The target is the RecA-mediated autopeptidase that serves as the SOS response transcriptional repressor in Clostridium.

Target sequence: MTEKQLKGLKLIQEYMDKHKYAPTVRELGEKIGLSSAKLVHSFVKDIEAKGYISSVNGCPTTIQILKRI

Starting nanobody, numbered sequentially: QVQLQESGGGLVQPGGSLRLSCIASGRIDDDYFFGWFRQVPGKERTFVSGIYWGGGKTYYVNSVKGRFTISRDRAKNTVYLQMNSLKPEDTAVYYCAARSEDDGPMYWGQGTQVTVSS

Computed backbone of the complex, before any changes:
Amino acid sequence: MTEKQLKGLKLIQEYMDKHKYAPTVRELGEKIGLSSAKLVHSFVKDIEAKGYISSVNGCPTTIQILKRI
Amino acid sequence: QVQLQESGGGLVQPGGSLRLSCIASGRIDDDYFFGWFRQVPGKERTFVSGIYWGGGKTYYVNSVKGRFTISRDRAKNTVYLQMNSLKPEDTAVYYCAARSEDDGPMYWGQGTQVTVSS
């Protein structure tokens, strides 16, 4: 995983530990420096491809954590 | 603030159908995402299907694709989940949830039990 992917996964994990639901596109994009929804969905899909999360078409609201770090 | 009320759960045989309803109170802006989640005892609540209120784009997990249909009626502030070809593995408490994609908390309903058993 890249450093950015690792940072994003940690943020998603921490957010979900606190809230019991995933961050929005806006919230995740702000924290990882991605300015468009398209980039955020692609970023989520890239992490999903590594096996750490599942999602439905990269939609952050649908995220489940499969493998914690 | 949004309040959600589910209904339509029940006991059905395998292959049967149910329609869940989720009535929302308050003003629902176009950026709201509504989701159905389900939970079996001892396990985490998991996403099933979702719909954007404004544009109507829908999402389904693979295990329900082709069997479940999510829809909304904007005039009635209601989201529906039509569940066809039900299987024992669909047995769970089903929760309606809603969230603005701009900001704010996730709102949850109380849950409605769906039981699929022969």
């Amino acid at each position: 995983m890249t450093e950015k992917q690792l940072k994003g996964l940690k943020l998603i994990q921490e957010y979900m530990d606190k809230h019991k639901y995933a961050p929005t596109v806006r919230e995740l994009g702000e924290k990882i420096g991605l300015s468009s929804a398209k980039l955020v969905h692609s970023f989520v899909k890239d992490i999903e491809a590594k096996g750490y999360i599942s999602s439905v078409n990269g939609c952050p609201t649908t995220i489940q954590i499969l493998k914690r770090i | 603030q949004v309040q959600l009320q589910e209904s339509g759960g029940g006991l059905v045989q395998p292959g049967g159908s149910l329609r869940l309803s989720c009535i929302a109170s308050g003003r629902i802006d176009d950026d709201y995402f509504f989701g159905w989640f389900r939970q079996v005892p001892g396990k985490e609540r998991t996403f099933v299907s979702g719909i954007y209120w404004g544009g109507g784009k829908t999402y389904y997990v693979n295990s329900v694709k082709g069997r479940f249909t999510i829809s909304r009626d904007r005039a009635k502030n209601t989201v529906y989940l039509q569940m066809n070809s039900l299987k024992p593995e669909d047995t769970a408490v089903y929760y309606c949830a809603a969230r603005s994609e701009d900001d704010g908390p996730m709102y949850w309903g109380q849950g409605t039990q769906v039981t699929v058993s022969s």

Every structure here, and every verdict on whether a mutation helps binding, is computed rather than measured.

Let's begin with P105I and M106I in the binder's CDR3 loop. M106 rests against the target's Y21, which P105 only grazes. The pair is predicted to hurt binding. The variant can't be reliably placed on the target, but branched isoleucine may fit that ring less well than flexible methionine.

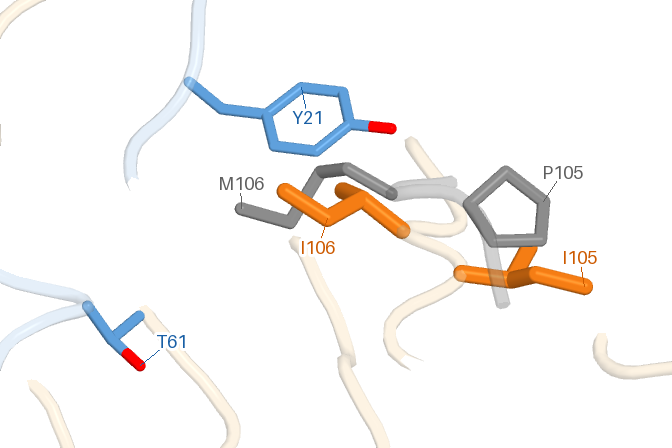
P105I and M106I near target Y21 and T61, with old side chains gray, new ones orange and target residues blue. Here and below, any dashes link polar atoms that lie close in one sampled model; only those that persist from model to model count as bonds in the text.

Back on the starting design, the next step is R99G with P105L. Beyond the light touch of P105, R99 lies against target Y21 and T24, hydrogen-bonds to Y15 and the A22 backbone, and forms a salt bridge with E27. This variant is expected to bind less avidly, probably because glycine has no side chain to do that work.

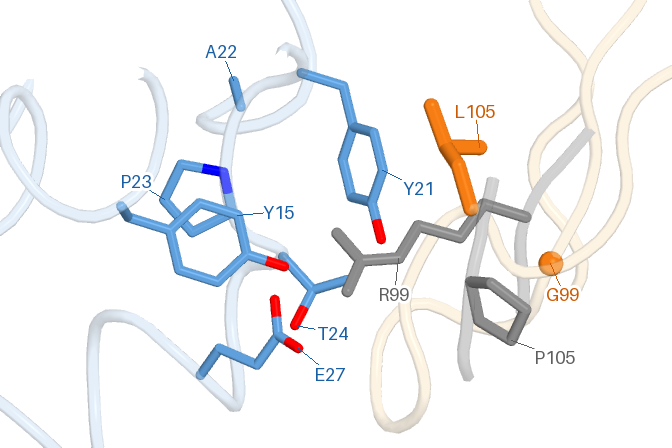
R99G and P105L near target Y15, Y21, A22, T24 and E27.

F33Y and P105G change the CDR1 ring that leans on target T61 and the proline beside target Y21. In the prediction, they underperform the start. An added hydroxyl or a floppier loop could be responsible.

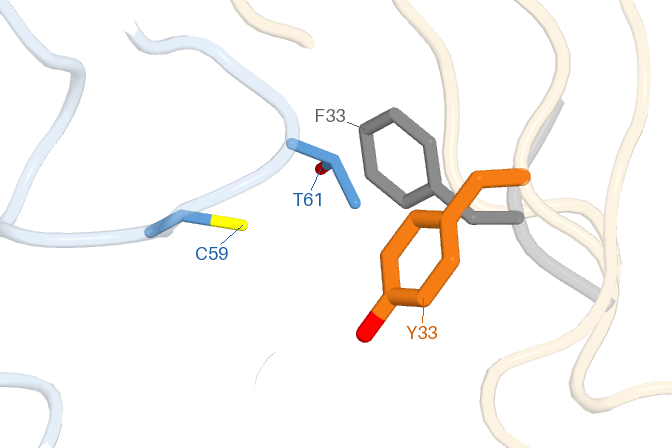
F33Y beside target C59 and T61.

R99S, E101P and G104F replace the arginine, a glutamate hydrogen-bonded to target T61 and the V25 backbone, and a glycine brushing target Y21. With these in place, modelled engagement is worse than at the start. Serine probably lacks arginine's reach, and proline may distort the loop.

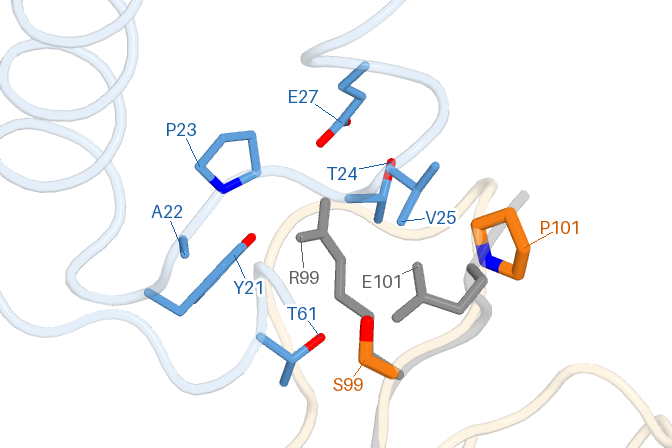
R99S and E101P, overlaid on the earlier pose, near target Y21, V25, E27 and T61.

Consider F33S, D102S and D103E. F33 meets target T61, D102 skims target R26, and D103 sits near the target's similarly negative E27. The set hurts predicted binding. Glutamate retains the unfavorable charge, while the serines may offer too little in return.

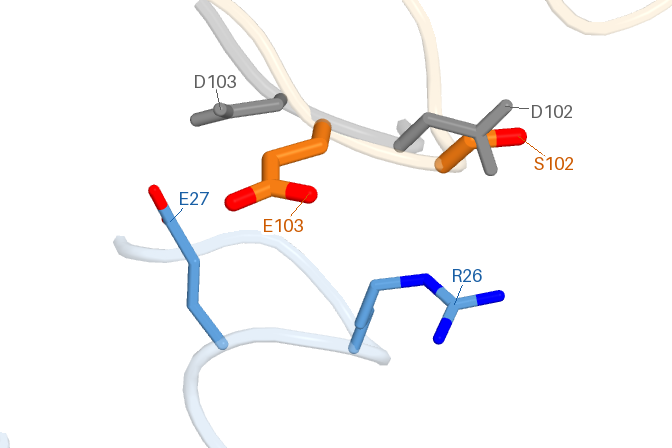
D102S and D103E near target R26 and E27.

Y59M, P105V and M106W swap a CDR2 tyrosine lying against target V56 and C59, plus two neighbors of target Y21. The binder is predicted to hold on less avidly than the start. Methionine may be a poor substitute for a flat ring, and tryptophan may be too bulky.

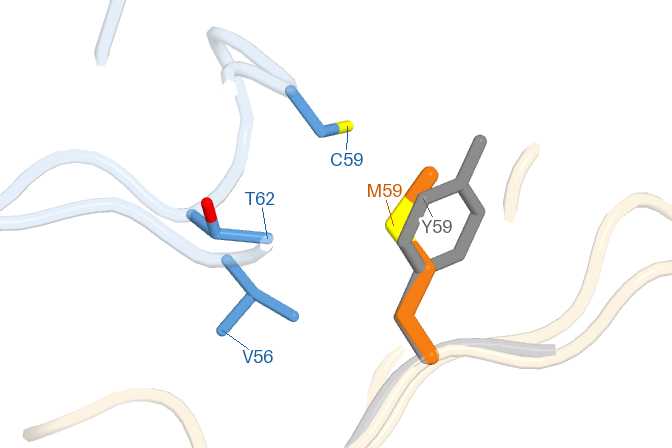
Y59M, overlaid on the earlier pose, near target V56, C59 and T62.

Y52T in CDR2, with D102H and P105I in CDR3, alters residues that make only glancing contact with target C59, R26 and Y21, respectively. The variant outperforms the start in the prediction and becomes the best design so far.

H102 makes a backbone hydrogen bond with target R26, I105 still grazes Y21, and T52 has no lasting contact. Binder R99 trades its links to target Y15 and E27 for a hydrogen bond to T61, while binder E101 loses its own bond to T61. The new backbone bond may help, as may a less acidic loop near target E27, but no mutation is tested alone.

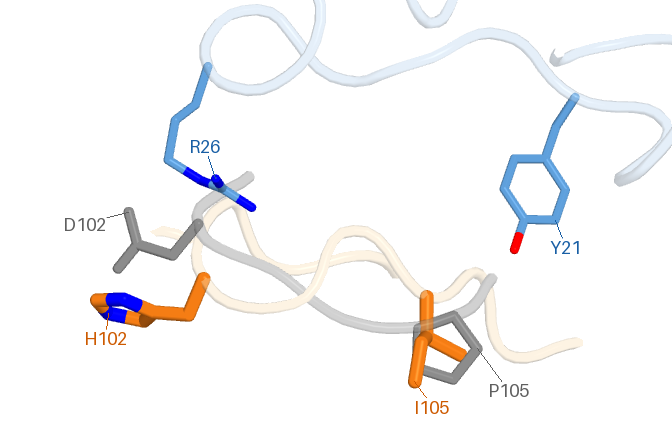
D102H and P105I near target Y21 and R26.

Building on that design, Y59M, R99I and S100Q replace the CDR2 tyrosine, the arginine now spanning target Y21, A22, T24 and T61, and a serine brushing T24. Modelled engagement is far worse. Isoleucine cannot reproduce arginine's side-chain hydrogen bonds, a likely part of the cost.

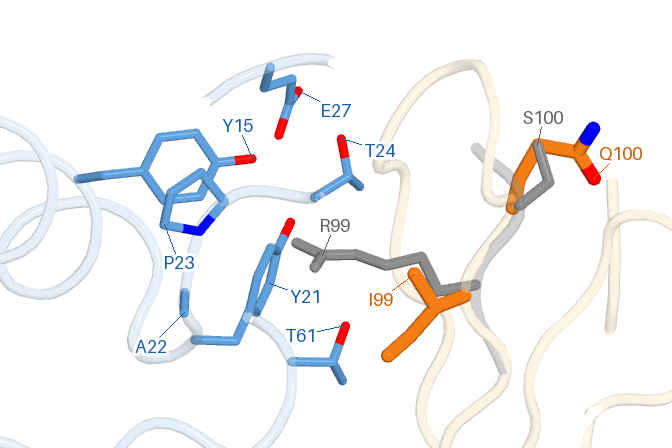
R99I and S100Q, overlaid on the earlier pose, near target Y21, A22, T24 and T61.

Now take F33N and H102I, which exchange the ring against target T61 and the histidine bonded to target R26. Together they badly hurt predicted binding. No dependable structure emerges, though branched isoleucine might disturb the backbone geometry facing R26.

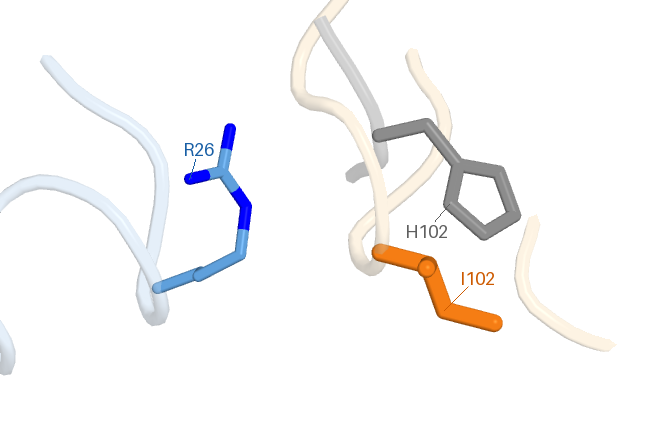
H102I beside target R26.

R99G, S100I and E101D change the arginine again, the serine near target T24, and a glutamate with a backbone hydrogen bond to target R26. The binder is expected to bind far less avidly. Losing arginine's contacts while reshaping its neighbors probably unsettles this stretch of CDR3.

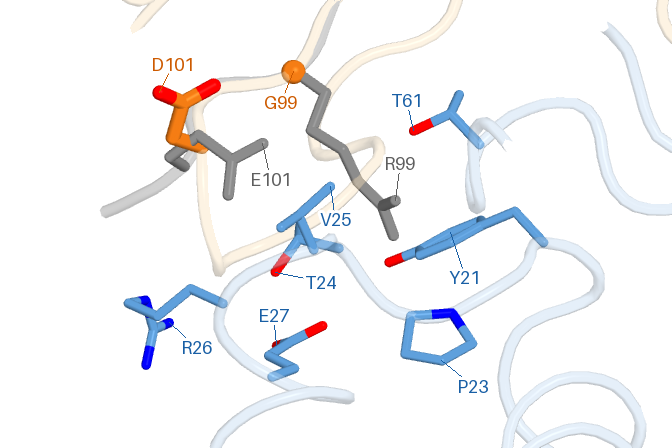
R99G and E101D, overlaid on the earlier pose, near target Y21, T24, R26 and T61.

The next step pairs F33N with I105P, replacing the ring on target T61 and returning the residue that skims target Y21 to proline. In the prediction, this outperforms the best design so far by a wide margin and takes its place.

N33 hydrogen-bonds to target T61, P105 has no stable contact, and the binder shifts position. Framework F37 now meets target Y21, and framework E44 forms a salt bridge with target K20. Binder T46 lets go of target Q64, and binder F47 leaves target V56 and T62. Asparagine's polar amide plausibly suits threonine, yet the same mutation fares badly alongside H102I. Its value may therefore depend on H102, the stiffening proline, or both.

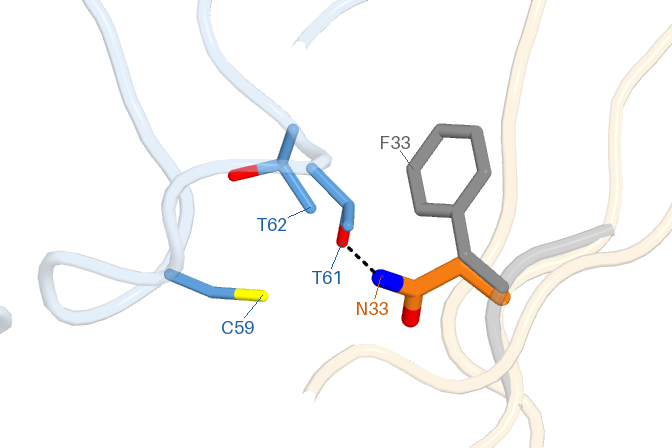
F33N near target C59, T61 and T62, with the old binder overlaid on the new pose.

From this design come R99D, E101S and H102V. In the shifted pose, R99 again reaches target Y15 and E27. E101 hydrogen-bonds to target V25 and H41 and touches C59, while H102 makes backbone hydrogen bonds with target T24, V25 and R26. With the three mutations in place, modelled engagement is far worse. Aspartate would put a negative charge near target E27, probably turning attraction into repulsion.

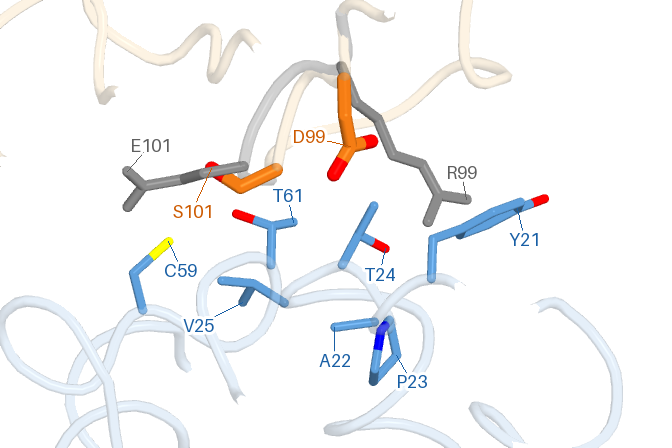
R99D and E101S, overlaid on the earlier pose, near target Y21, T24, V25 and C59.

Let's turn to Y59H, H102S and G104T. Y59 now rests on target V56 and T62, H102 pairs with the target's backbone, and G104 grazes target T24. Predicted binding suffers greatly. A smaller, more polar ring may cover V56 poorly, and the other mutations may bend CDR3 out of alignment.

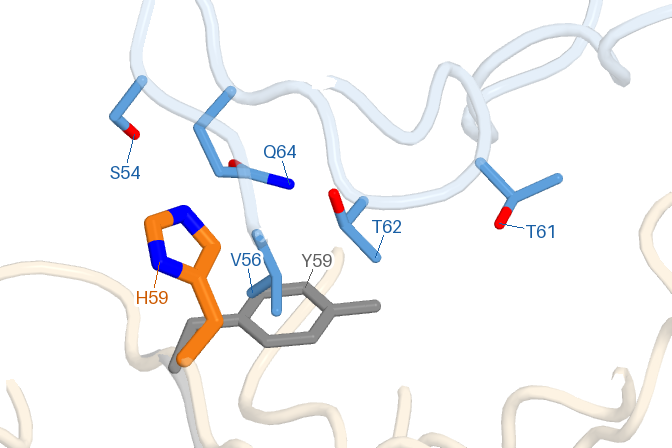
Y59H near target V56, T62 and Q64.

R99Y, E101H and G104K replace the partners of target E27 and H41, plus the glycine near target T24. This variant is expected to bind much less avidly. Tyrosine is large but cannot form arginine's salt bridge, and lysine may crowd the loop.

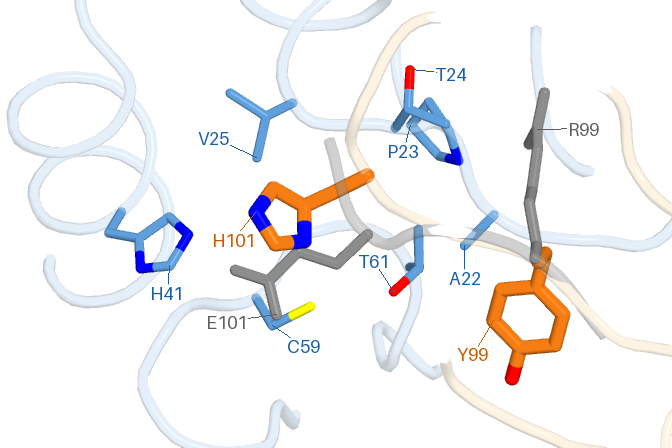
R99Y and E101H, overlaid on the earlier pose, near target T24, V25, H41 and C59.

Y59F and R99L trim the hydroxyl from the ring on target V56 and T62 and remove the arginine linking target Y15, A22 and E27. The pair greatly underperforms the best design so far in the prediction. Since phenylalanine keeps the ring, losing arginine's polar contacts seems the likelier cause.

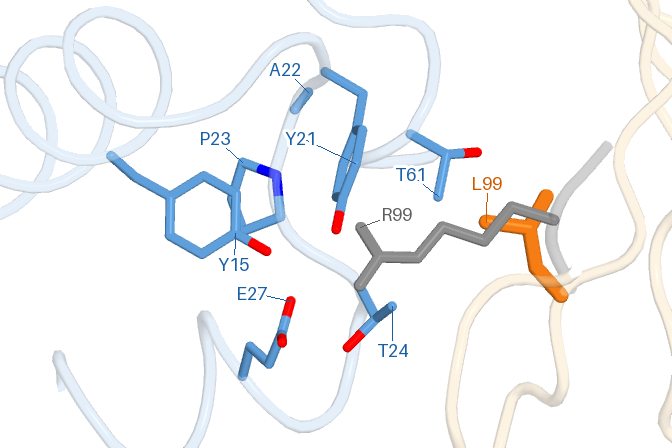
R99L near target Y15, Y21, A22, T24 and E27.

N33M, K57L and D103E alter the asparagine bonded to target T61, a CDR2 lysine against target V56, and an aspartate now salt-bridged to target R26. With these in place, computed engagement is far worse. Methionine probably forfeits the hydrogen bond, and the longer glutamate may misalign the salt bridge.

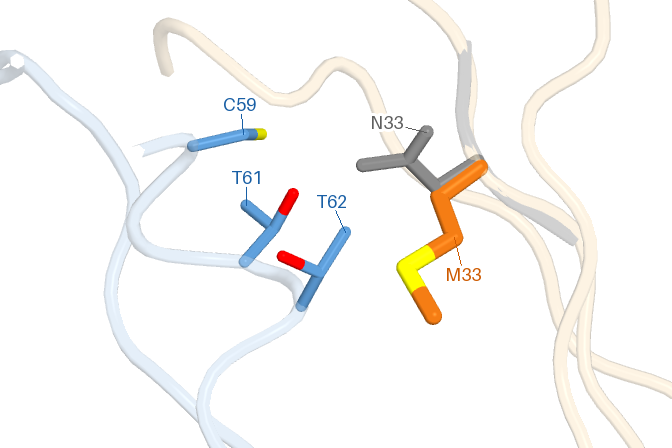
N33M, overlaid on the earlier pose, near target C59, T61 and T62.

The best design overall carries F33N, Y52T and D102H, with proline back at 105. Its interface is modelled with confidence, and it is predicted to bind far better than the start.

Final nanobody: QVQLQESGGGLVQPGGSLRLSCIASGRIDDDYNFGWFRQVPGKERTFVSGITWGGGKTYYVNSVKGRFTISRDRAKNTVYLQMNSLKPEDTAVYYCAARSEHDGPMYWGQGTQVTVSS

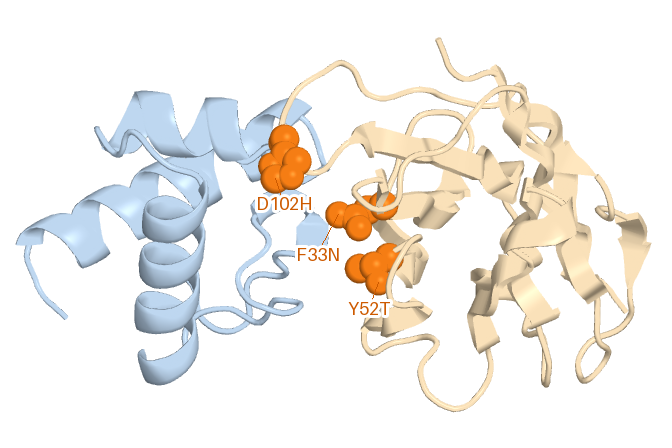
The final complex, with the target pale blue, the binder pale orange and side chains that differ from the start as orange spheres.

The predictions favor a binder anchored by CDR3. Position 99 calls for arginine, whose length and charge let it lie along target Y21 and T24 while bonding to Y15, A22 and E27. Binder E101 and H102 pair with the target's backbone around V25, and the short, acidic D103 meets target R26.

Around that core, the favored design puts a small hydrogen-bonding amide at 33 against target T61, in company with H102 and P105. Binder T52, K57 and aromatic Y59 cover target V56, hydrophobic F37, M106 and W108 surround target Y21, and acidic E44 pairs with target K20.

Above all, the predictions argue against replacing R99 or the H102 near it. Variants that change Y59, E101, D103, G104 or M106 also consistently lose ground, although those mutations always come in groups, so their individual costs remain uncertain.